Designing an antibody Fv against a Flavobacteriaceae protein

The target is a DUF7683 domain-containing protein from Flavobacteriaceae.

Target sequence: MKIIRMFDVFCKNSNQLVDEIVIPNLDVEVVKKLIDLKKGDINLYYQYEVKGKLKEHFENIGYNFQTDNFDYFLSCYQDN

Starting antibody, heavy chain (HC) then light chain (LC), each numbered sequentially from its first residue: VH: QVQLQESGPGLVAPSQSLSITCTVSGFSLTSSAVNWVRQPPGKGLEWLGMIRIGGGTTYNSALKSRLSISKDNSKSQVFLKMNSLHTDDTARYYCARRYFFGMDYWGQGTTLTVSS VL: DIVLTQSPASLSASVGETVTITCRASGNVGKQLAWYQQKQGKSPQLLVYYTDNLADGVPSRFSGSGSGTQYSLKINSLQPEDFGSYYCQHSFMSRYTFGGGTKLEIK

This is the structural model for those sequences.
């Protein structure tokens, strides 16, 4: 099973997907501690809005978010 | 105005392959993902797959072995290919623009009949 | 894969009544649930996205709610144009799945 993790970037005004930012080395166990984990999401396969502590974590790694204009979701997809 | 329009062969024999083209206008395939959905006569909606802005694809797991989605950004076209057709593949085929985690604009659909 | 189960499969109601259609997911979909209306012979139309946001042009008599595995579409004060089929849809791992549909008919 091949898993690709990324930020899905949506324009706030149009809700269109306007960018995809690949996350090559996601630390799943660290991220799980920073979010309100959805029931049964052992492997962090569901989508989570990038806000609060999750946003701070990724900013500390070096990602930049323009949240005035965009919504960012930590997303996972399978298939290639 | 945002528009999507499907075009396909209409009638195809079993075991052959399907090719449907979705032509879009009013938005760019470099900034919007596109989904394919089908609906057999008198039945519900079935998602087939999505192509994302960067060209990555996801597929309905039950149909993955027979499906291929591709696009040509410069021609504003998305392509659906399906191999090894069965009569159960008879349906109306739609393309639809991703809108957040749903689909806001749909084409009118094109009917495929799989029959001897 | 997450399966969506819609209830009821069909429903008869009169103009002016209030109806509720439910969508149960086999796993948590994190409010990433949309509702569509499809009138006979037409393409589906988005009604609600992300559980409770109305799409542009959708009348306020429509409302969505839910969380986790349980979601609902409520239609207050049914109008003649509301009869048709309704589908829920989720986006687990960027794979979308529709519920089986609910046919809403005039009584």
């Amino acid at each position: 099973m091949k898993i690709i993790r990324m930020f899905d970037v949506f324009c706030k005004n149009s809700n269109q997907l306007v960018d995809e930012i690949v996350i090559p080395n996601l630390d799943v166990e660290v991220v799980k501690k920073l979010i309100d984990l959805k029931k049964g999401d052992i492997n962090l396969y569901y989508q989570y809005e990038v806000k609060g502590k999750l946003k701070e974590h990724f900013e500390n790694i070096g990602y930049n978010f323009q949240t005035d204009n965009f919504d960012y979701f930590l997303s996972c997809y399978q298939d290639n | 105005q945002v528009q999507l329009q499907e075009s396909g062969p209409g009638l195809v024999a079993p075991s052959q392959s399907l090719s449907i083209t979705c032509t879009v206008s009013g938005f760019s395939l470099t900034s919007s993902a596109v989904n394919w959905v089908r609906q057999p006569p008198g039945k519900g909606l079935e998602w087939l797959g999505m192509i994302r802005i960067g060209g990555g694809t996801t597929y309905n797991s039950a149909l993955k072995s027979r499906l291929s989605i591709s696009k040509d950004n410069s021609k504003s076209q998305v392509f659906l290919k399906m191999n090894s057709l069965h009569t159960d593949d008879t349906a109306r085929y739609y393309c639809a623009r991703r809108y957040f985690f749903g689909m806001d604009y749909w084409g009118q659909g094109t009917t495929l009949t799989v029959s001897s | 894969d997450i399966v969506l189960t819609q209830s009821p499969a069909s429903l008869s109601a009169s103009v002016g009544e209030t109806v509720t259609i439910t969508c149960r997911a086999s796993g948590n979909v994190g409010k990433q649930l949309a509702w569509y209306q499809q009138k006979q012979g037409k393409s589906p139309q988005l009604l609600v996205y992300y559980t409770d946001n109305l799409a542009d042009g959708v009348p306020s008599r429509f409302s969505g709610s839910g969380s986790g595995t349980q979601y609902s579409l409520k239609i207050n004060s049914l109008q003649p144009e509301d009869f048709g089929s309704y589908y829920c849809q989720h986006s687990f791992m960027s794979r979308y799945t529709f519920g089986g549909g609910t046919k809403l008919e005039i009584k």

Every structure and every binding outcome below was computed, not measured, and any of them may be mistaken.

1. The first candidate carried two LC mutations, G to D at position 27 (CDR-L1) and S to Y at position 94 (CDR-L3). It came out far behind the starting design in the prediction, so the starting design remained the parent. In the parent, G27 lightly touched the target's Y46, and S94 brushed Q47, C76 and Y77. The candidate gave no reliable pose, so its new contacts are unknown. Tyrosine is much bulkier than serine and may have crowded this spot, though G27D could equally be to blame.

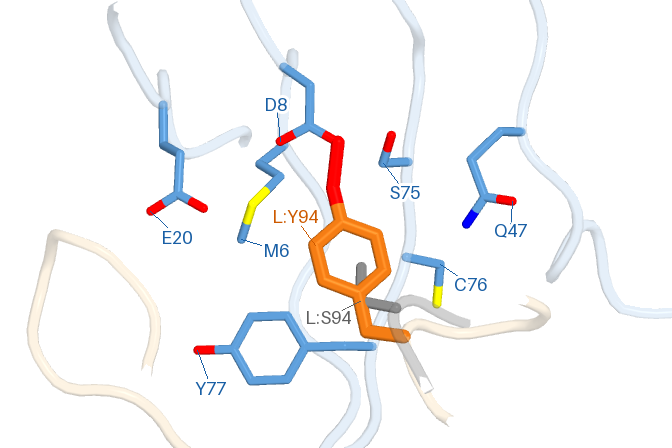
LC S94Y with target residues M6, D8, E20, Q47, S75, C76 and Y77; the old side chain is gray, the new one orange and the target blue. Only one of the repeated predictions is pictured each time, with dashes for its possible hydrogen bonds; the text follows the consensus of the predictions, so the two can differ.

2. Next came HC R to Q at position 97 and F to A at position 100 (both CDR-H3), with LC N to D at position 28 (CDR-L1). This candidate was predicted to bind far worse, and the parent stood. HC F100 had packed against the target's F10, N15 and F73, while R97 lay on Q16 and LC N28 met K38 and Y46. None of these contacts could be traced in the candidate, whose pose was not dependable. Alanine lacks the aromatic ring that F100 set against F10 and F73, which probably hurt, but the three mutations were not separated.

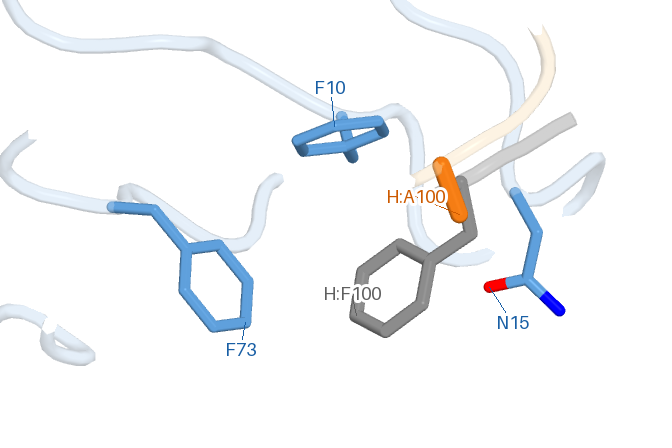
HC F100A with target residues F10, N15 and F73.

3. The third candidate combined HC R to T at position 52 (CDR-H2), HC R to N at position 98 (CDR-H3) and LC Y to K at position 50 (CDR-L2). It was predicted to bind worse, and the parent was kept. R52 had formed salt bridges with the target's D8 and E20, and R98 another with D8 while also packing on F10 and L17. LC Y50 only grazed F73. The model did not settle on a pose. Neither threonine nor asparagine carries a charge to pair with those acids, a likely part of the loss.

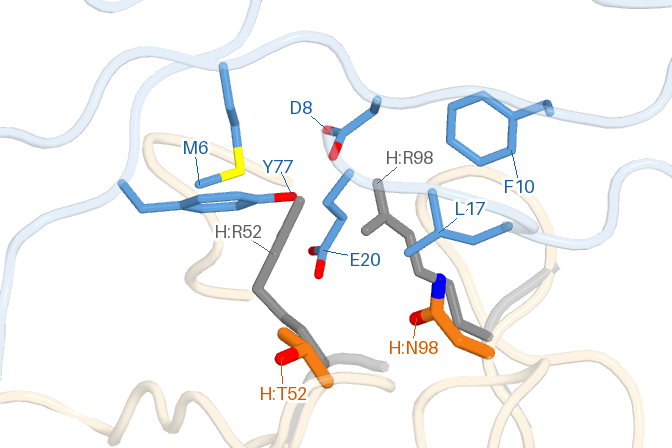
HC R52T and R98N with target residues M6, D8, F10, L17, E20 and Y77.

4. Here HC I became R at position 53 (CDR-H2) and LC Y became F at position 49 (framework). The candidate fell far behind in the prediction, leaving the parent unchanged. I53 had packed on the target's V18, D19 and E20, and LC Y49 had hydrogen-bonded to N15. No trustworthy pose showed what replaced them. Arginine might look attractive beside two acids, but it is long and charged where a compact greasy side chain had met V18. Phenylalanine, for its part, lacks the hydroxyl of tyrosine. Either change could have contributed.

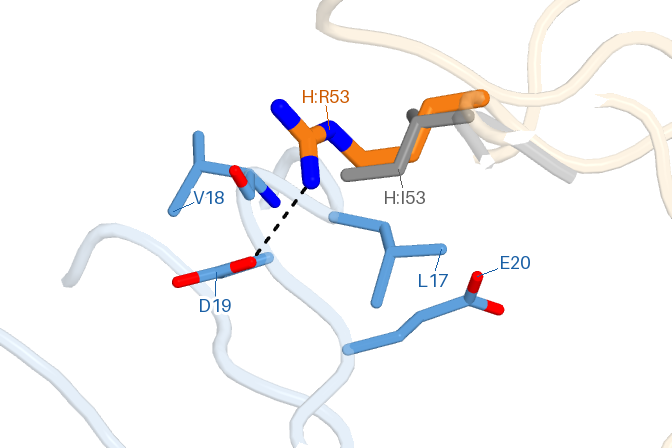
HC I53R with target residues L17, V18, D19 and E20.

5. This candidate had HC I to K at position 53 and T to L at position 58 (both CDR-H2), plus LC R to H at position 95 (CDR-L3). It too was predicted to bind far worse than the parent, which was retained. Besides the I53 packing, the parent had T58 lightly touching the target's Y77 and Q78, and LC R95 hydrogen-bonded to Q78. The candidate's placement was too uncertain to read. Lysine, like arginine, exchanges a greasy side chain for a long charged one, which may not suit the contact with V18; the other two mutations remain possible causes.

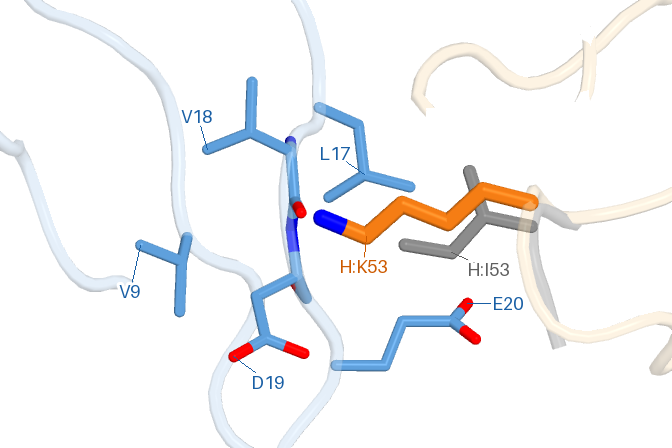
HC I53K, laid onto the parent's pose, with target residues V9, L17, V18, D19 and E20.

6. The mutations were HC R to F at position 98 (CDR-H3) and, in CDR-L3 of LC, S to D at position 91 and S to N at position 94. The candidate came out ahead in the prediction and became the new parent. F98 gave up the salt bridge to the target's D8 but still packed on F10 and L17. LC N94 gained side-chain hydrogen bonds to S75 and to the backbone of C76, where S94 had made only light contact. D91 grazed Q47, as S91 had. An aromatic ring suits greasy neighbors such as F10 and L17, and N94 added polar contacts; the shares of each are unknown.

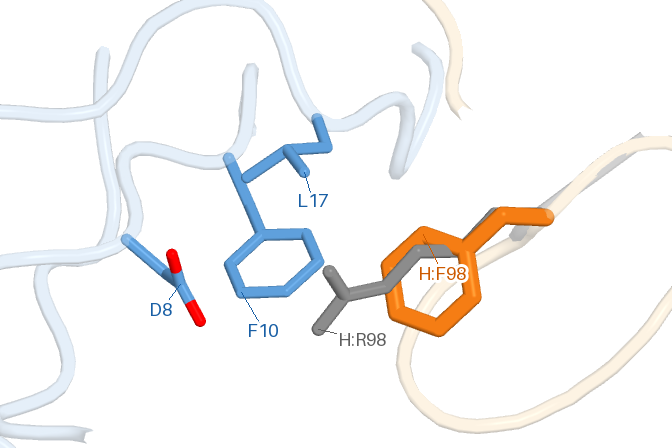
HC R98F with target residues D8, F10 and L17.

7. Three HC mutations followed: G to A at position 56 and Y to F at position 59 (both CDR-H2), and Y to H at position 99 (CDR-H3). Measured against the new parent, this candidate was predicted to bind worse and was dropped. A56 packed on the target's Y77, which G56 had only touched, and F59 stayed in light contact with N80. H99 still packed on N15 but exchanged the hydrogen bond to N15 for one to the backbone of S14. These contacts do not clearly explain the loss.

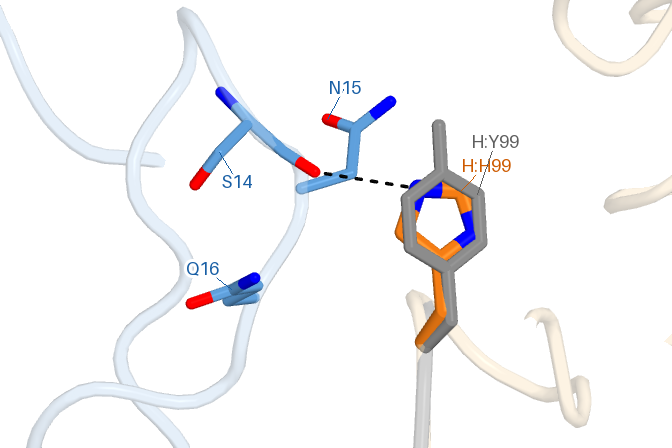
HC Y99H with target residues S14, N15 and Q16.

8. Both mutations lay in CDR-L1 of LC: G to I at position 30 and Q to E at position 32. The prediction put this candidate ahead, and it became the parent. I30 packed on the target's K38, which G30 had merely brushed. E32 lost the hydrogen bond that Q32 had made to Q47, keeping only a light touch. Elsewhere, LC N28 gained a hydrogen bond to the backbone of K39, and LC Y50 now packed on F73. The larger side chain at position 30 offers more surface to K38, a possible source of the gain, but E32 was not tested apart.

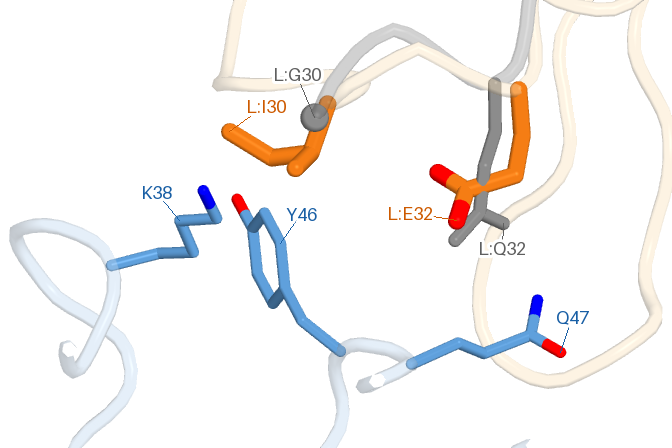
LC Q32E and G30I with target residues K38, Y46 and Q47.

9. The next candidate had HC S to T at position 31 (CDR-H1), HC I to V at position 53 (CDR-H2) and LC D to S at position 52 (CDR-L2). It came out level with the parent, which was kept. T31 packed on the target's V18, where S31 had made only light contact, while V53 kept D19 and E20 but no longer packed on V18. LC position 52 had no steady contact either way. Threonine's extra methyl group may have made up for the smaller valine.

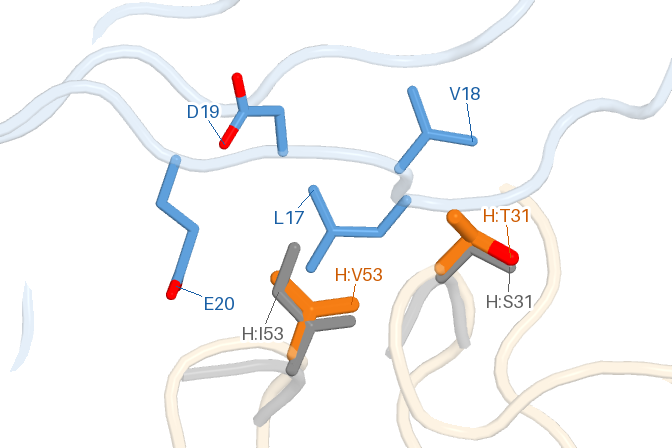
HC I53V and S31T with target residues L17, V18, D19 and E20.

10. HC T to L at position 58 (CDR-H2) returned, now with HC D to N at position 104 (CDR-H3) and LC M to V at position 93 (CDR-L3). The candidate was predicted to bind far worse, so the parent held. There, T58 packed on the target's Y77, D104 skimmed Q16, and LC M93 packed on Y45 and C76. The candidate had no pose firm enough to compare. Valine is shorter than methionine and may have filled less of the space by Y45 and C76, but no single mutation can be blamed.

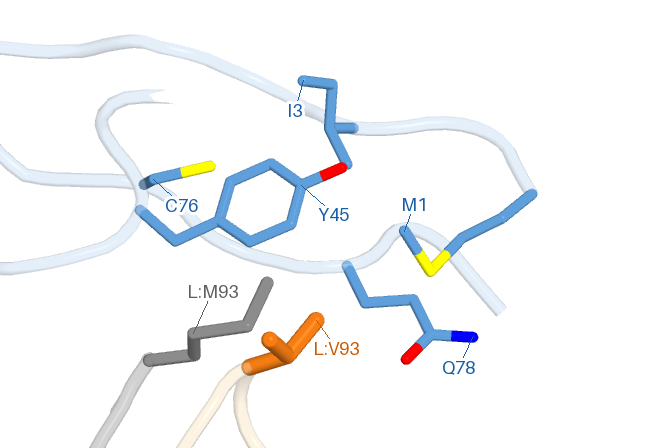
LC M93V with target residues M1, I3, Y45, C76 and Q78.

11. This candidate paired HC I to R at position 53 (CDR-H2) and F to N at position 100 (CDR-H3) with LC N to D at position 94 (CDR-L3). It trailed far behind in the prediction, and the parent stayed. At stake were the packing of I53 on the target's V18, D19 and E20, that of F100 on F10, N15 and F73, and the hydrogen bonds of LC N94 to S75 and C76. None could be followed into a credible pose. Asparagine cannot replace the greasy ring of F100, one plausible cause among three.

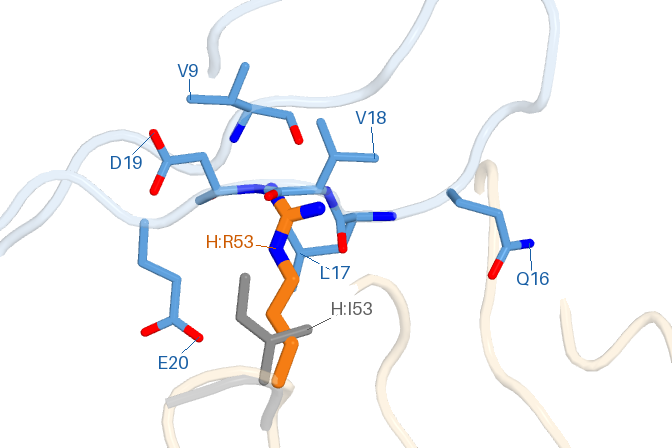
HC I53R, laid onto the parent's pose, with target residues V9, Q16, L17, V18, D19 and E20.

12. Two HC mutations were made, S to D at position 31 (CDR-H1) and G to S at position 56 (CDR-H2). The candidate was predicted to bind worse, and the parent was retained. D31 touched the target's Q16, L17 and V18 as lightly as S31 had, and S56 added only a faint contact with E20 to the one with Y77. Meanwhile HC I53 no longer packed on E20. A negative charge is a poor match for greasy L17 and V18, which may account for some of the loss.

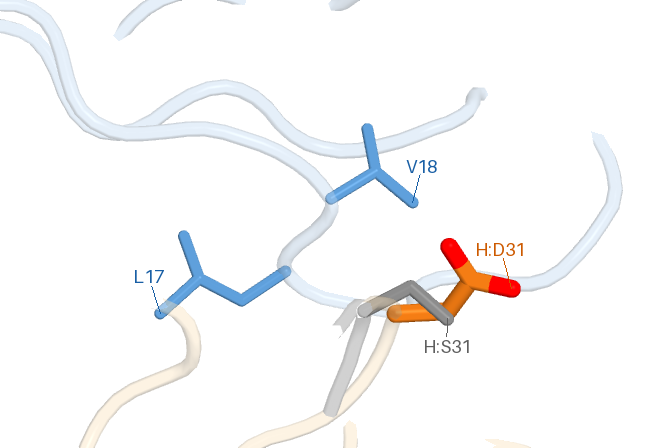
HC S31D with target residues L17 and V18.

13. HC G to K at position 54 (CDR-H2) was joined by LC N to K at position 53 (CDR-L2). This candidate was predicted to bind better and became the parent. K54 formed a salt bridge with the target's D19 and a side-chain hydrogen bond to the backbone of E20, where G54 had barely made contact. LC position 53 had no steady contact before or after. The new pairing of opposite charges is the likelier source of the gain, though the two mutations were not tested singly.

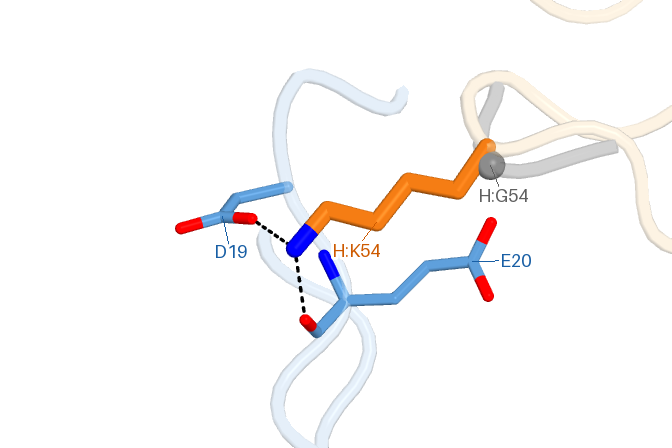
HC G54K with target residues D19 and E20.

14. The mutations were HC K to F at position 54 (CDR-H2) and F to W at position 98 (CDR-H3). The candidate came out far behind, and the parent was kept. F54 packed on the target's E20 but lost the salt bridge to D19 and the hydrogen bond to E20. W98 still packed on F10 and L17, without the backbone hydrogen bond to Q16 that F98 had made. HC S31 and I53 also stopped packing on V18, although LC E32 gained a salt bridge with K38. Phenylalanine has no charge to offer D19, a probable part of the deficit.

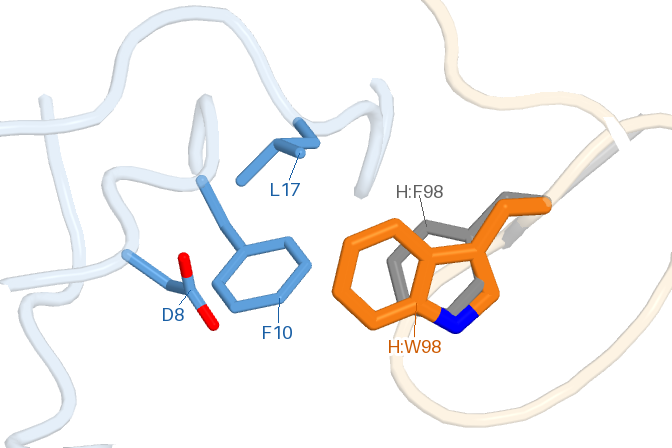
HC F98W with target residues D8, F10 and L17.

15. The last candidate brought back HC S to T at position 31 (CDR-H1) and I to V at position 53 (CDR-H2), and returned LC position 30 (CDR-L1) from I to G. It was predicted to bind better than the parent and replaced it. T31 packed on the target's V18, as S31 had in this parent; V53 kept D19 and E20 but lost L17 and V18; and G30 only touched K38. LC E32 now formed a salt bridge with K38. That pairing of opposite charges may have helped, but the contacts do not show which mutation mattered.

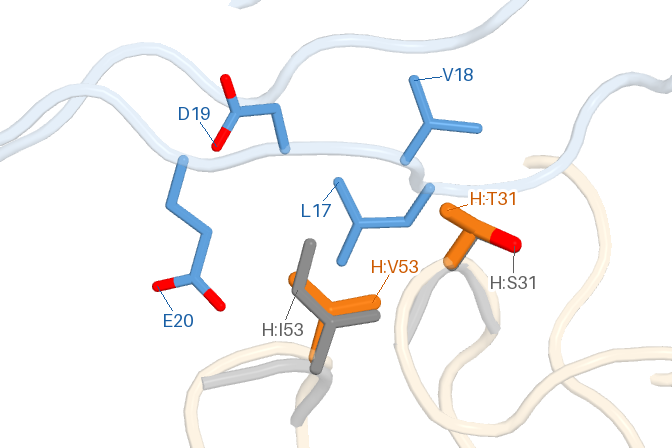
HC I53V and S31T with target residues L17, V18, D19 and E20.

Candidate 15 was the overall best, predicted to bind far better than the starting design.

Final antibody, HC then LC: VH: QVQLQESGPGLVAPSQSLSITCTVSGFSLTTSAVNWVRQPPGKGLEWLGMIRVKGGTTYNSALKSRLSISKDNSKSQVFLKMNSLHTDDTARYYCARFYFFGMDYWGQGTTLTVSS VL: DIVLTQSPASLSASVGETVTITCRASGNVGKELAWYQQKQGKSPQLLVYYTDKLADGVPSRFSGSGSGTQYSLKINSLQPEDFGSYYCQHDFMNRYTFGGGTKLEIK

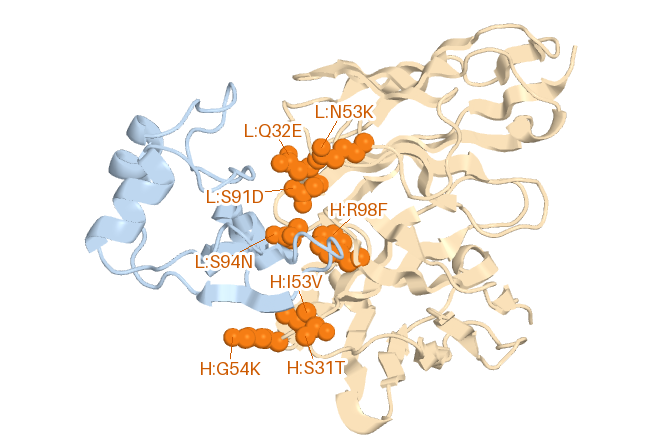
The whole final complex, with the target pale blue, the antibody pale orange and the side chains that differ from the start shown as orange spheres.

What this target wants from a binder, as far as the predictions go, is a greasy, aromatic center with well-placed charges around it. In CDR-H3, they favor phenylalanine at HC position 100, against F10 and F73; alanine and asparagine there appeared only in candidates that fell far behind. Position 98 did well with phenylalanine beside F10 and L17, while asparagine and tryptophan sat in losing combinations.

In CDR-H2, R52 is worth keeping for its salt bridges to D8 and E20, and K54 for its pairing with D19. Position 53 appears to want a compact greasy residue, isoleucine or valine: lysine and arginine failed each time, though always in company. The neighboring position 54 welcomed lysine, so a charge must be placed exactly. Threonine is the safer choice at position 58, since leucine was in two poor candidates, and at position 31, where aspartate was in one.

On LC, the predictions favor asparagine at position 94, reaching S75 and C76, over tyrosine or aspartate, and glutamate at position 32, near K38. Y49, F92 and M93 complete the contact with N15, Y45, Y46 and C76. Most mutations were tested in groups, so these preferences are best treated as leads to be checked one at a time.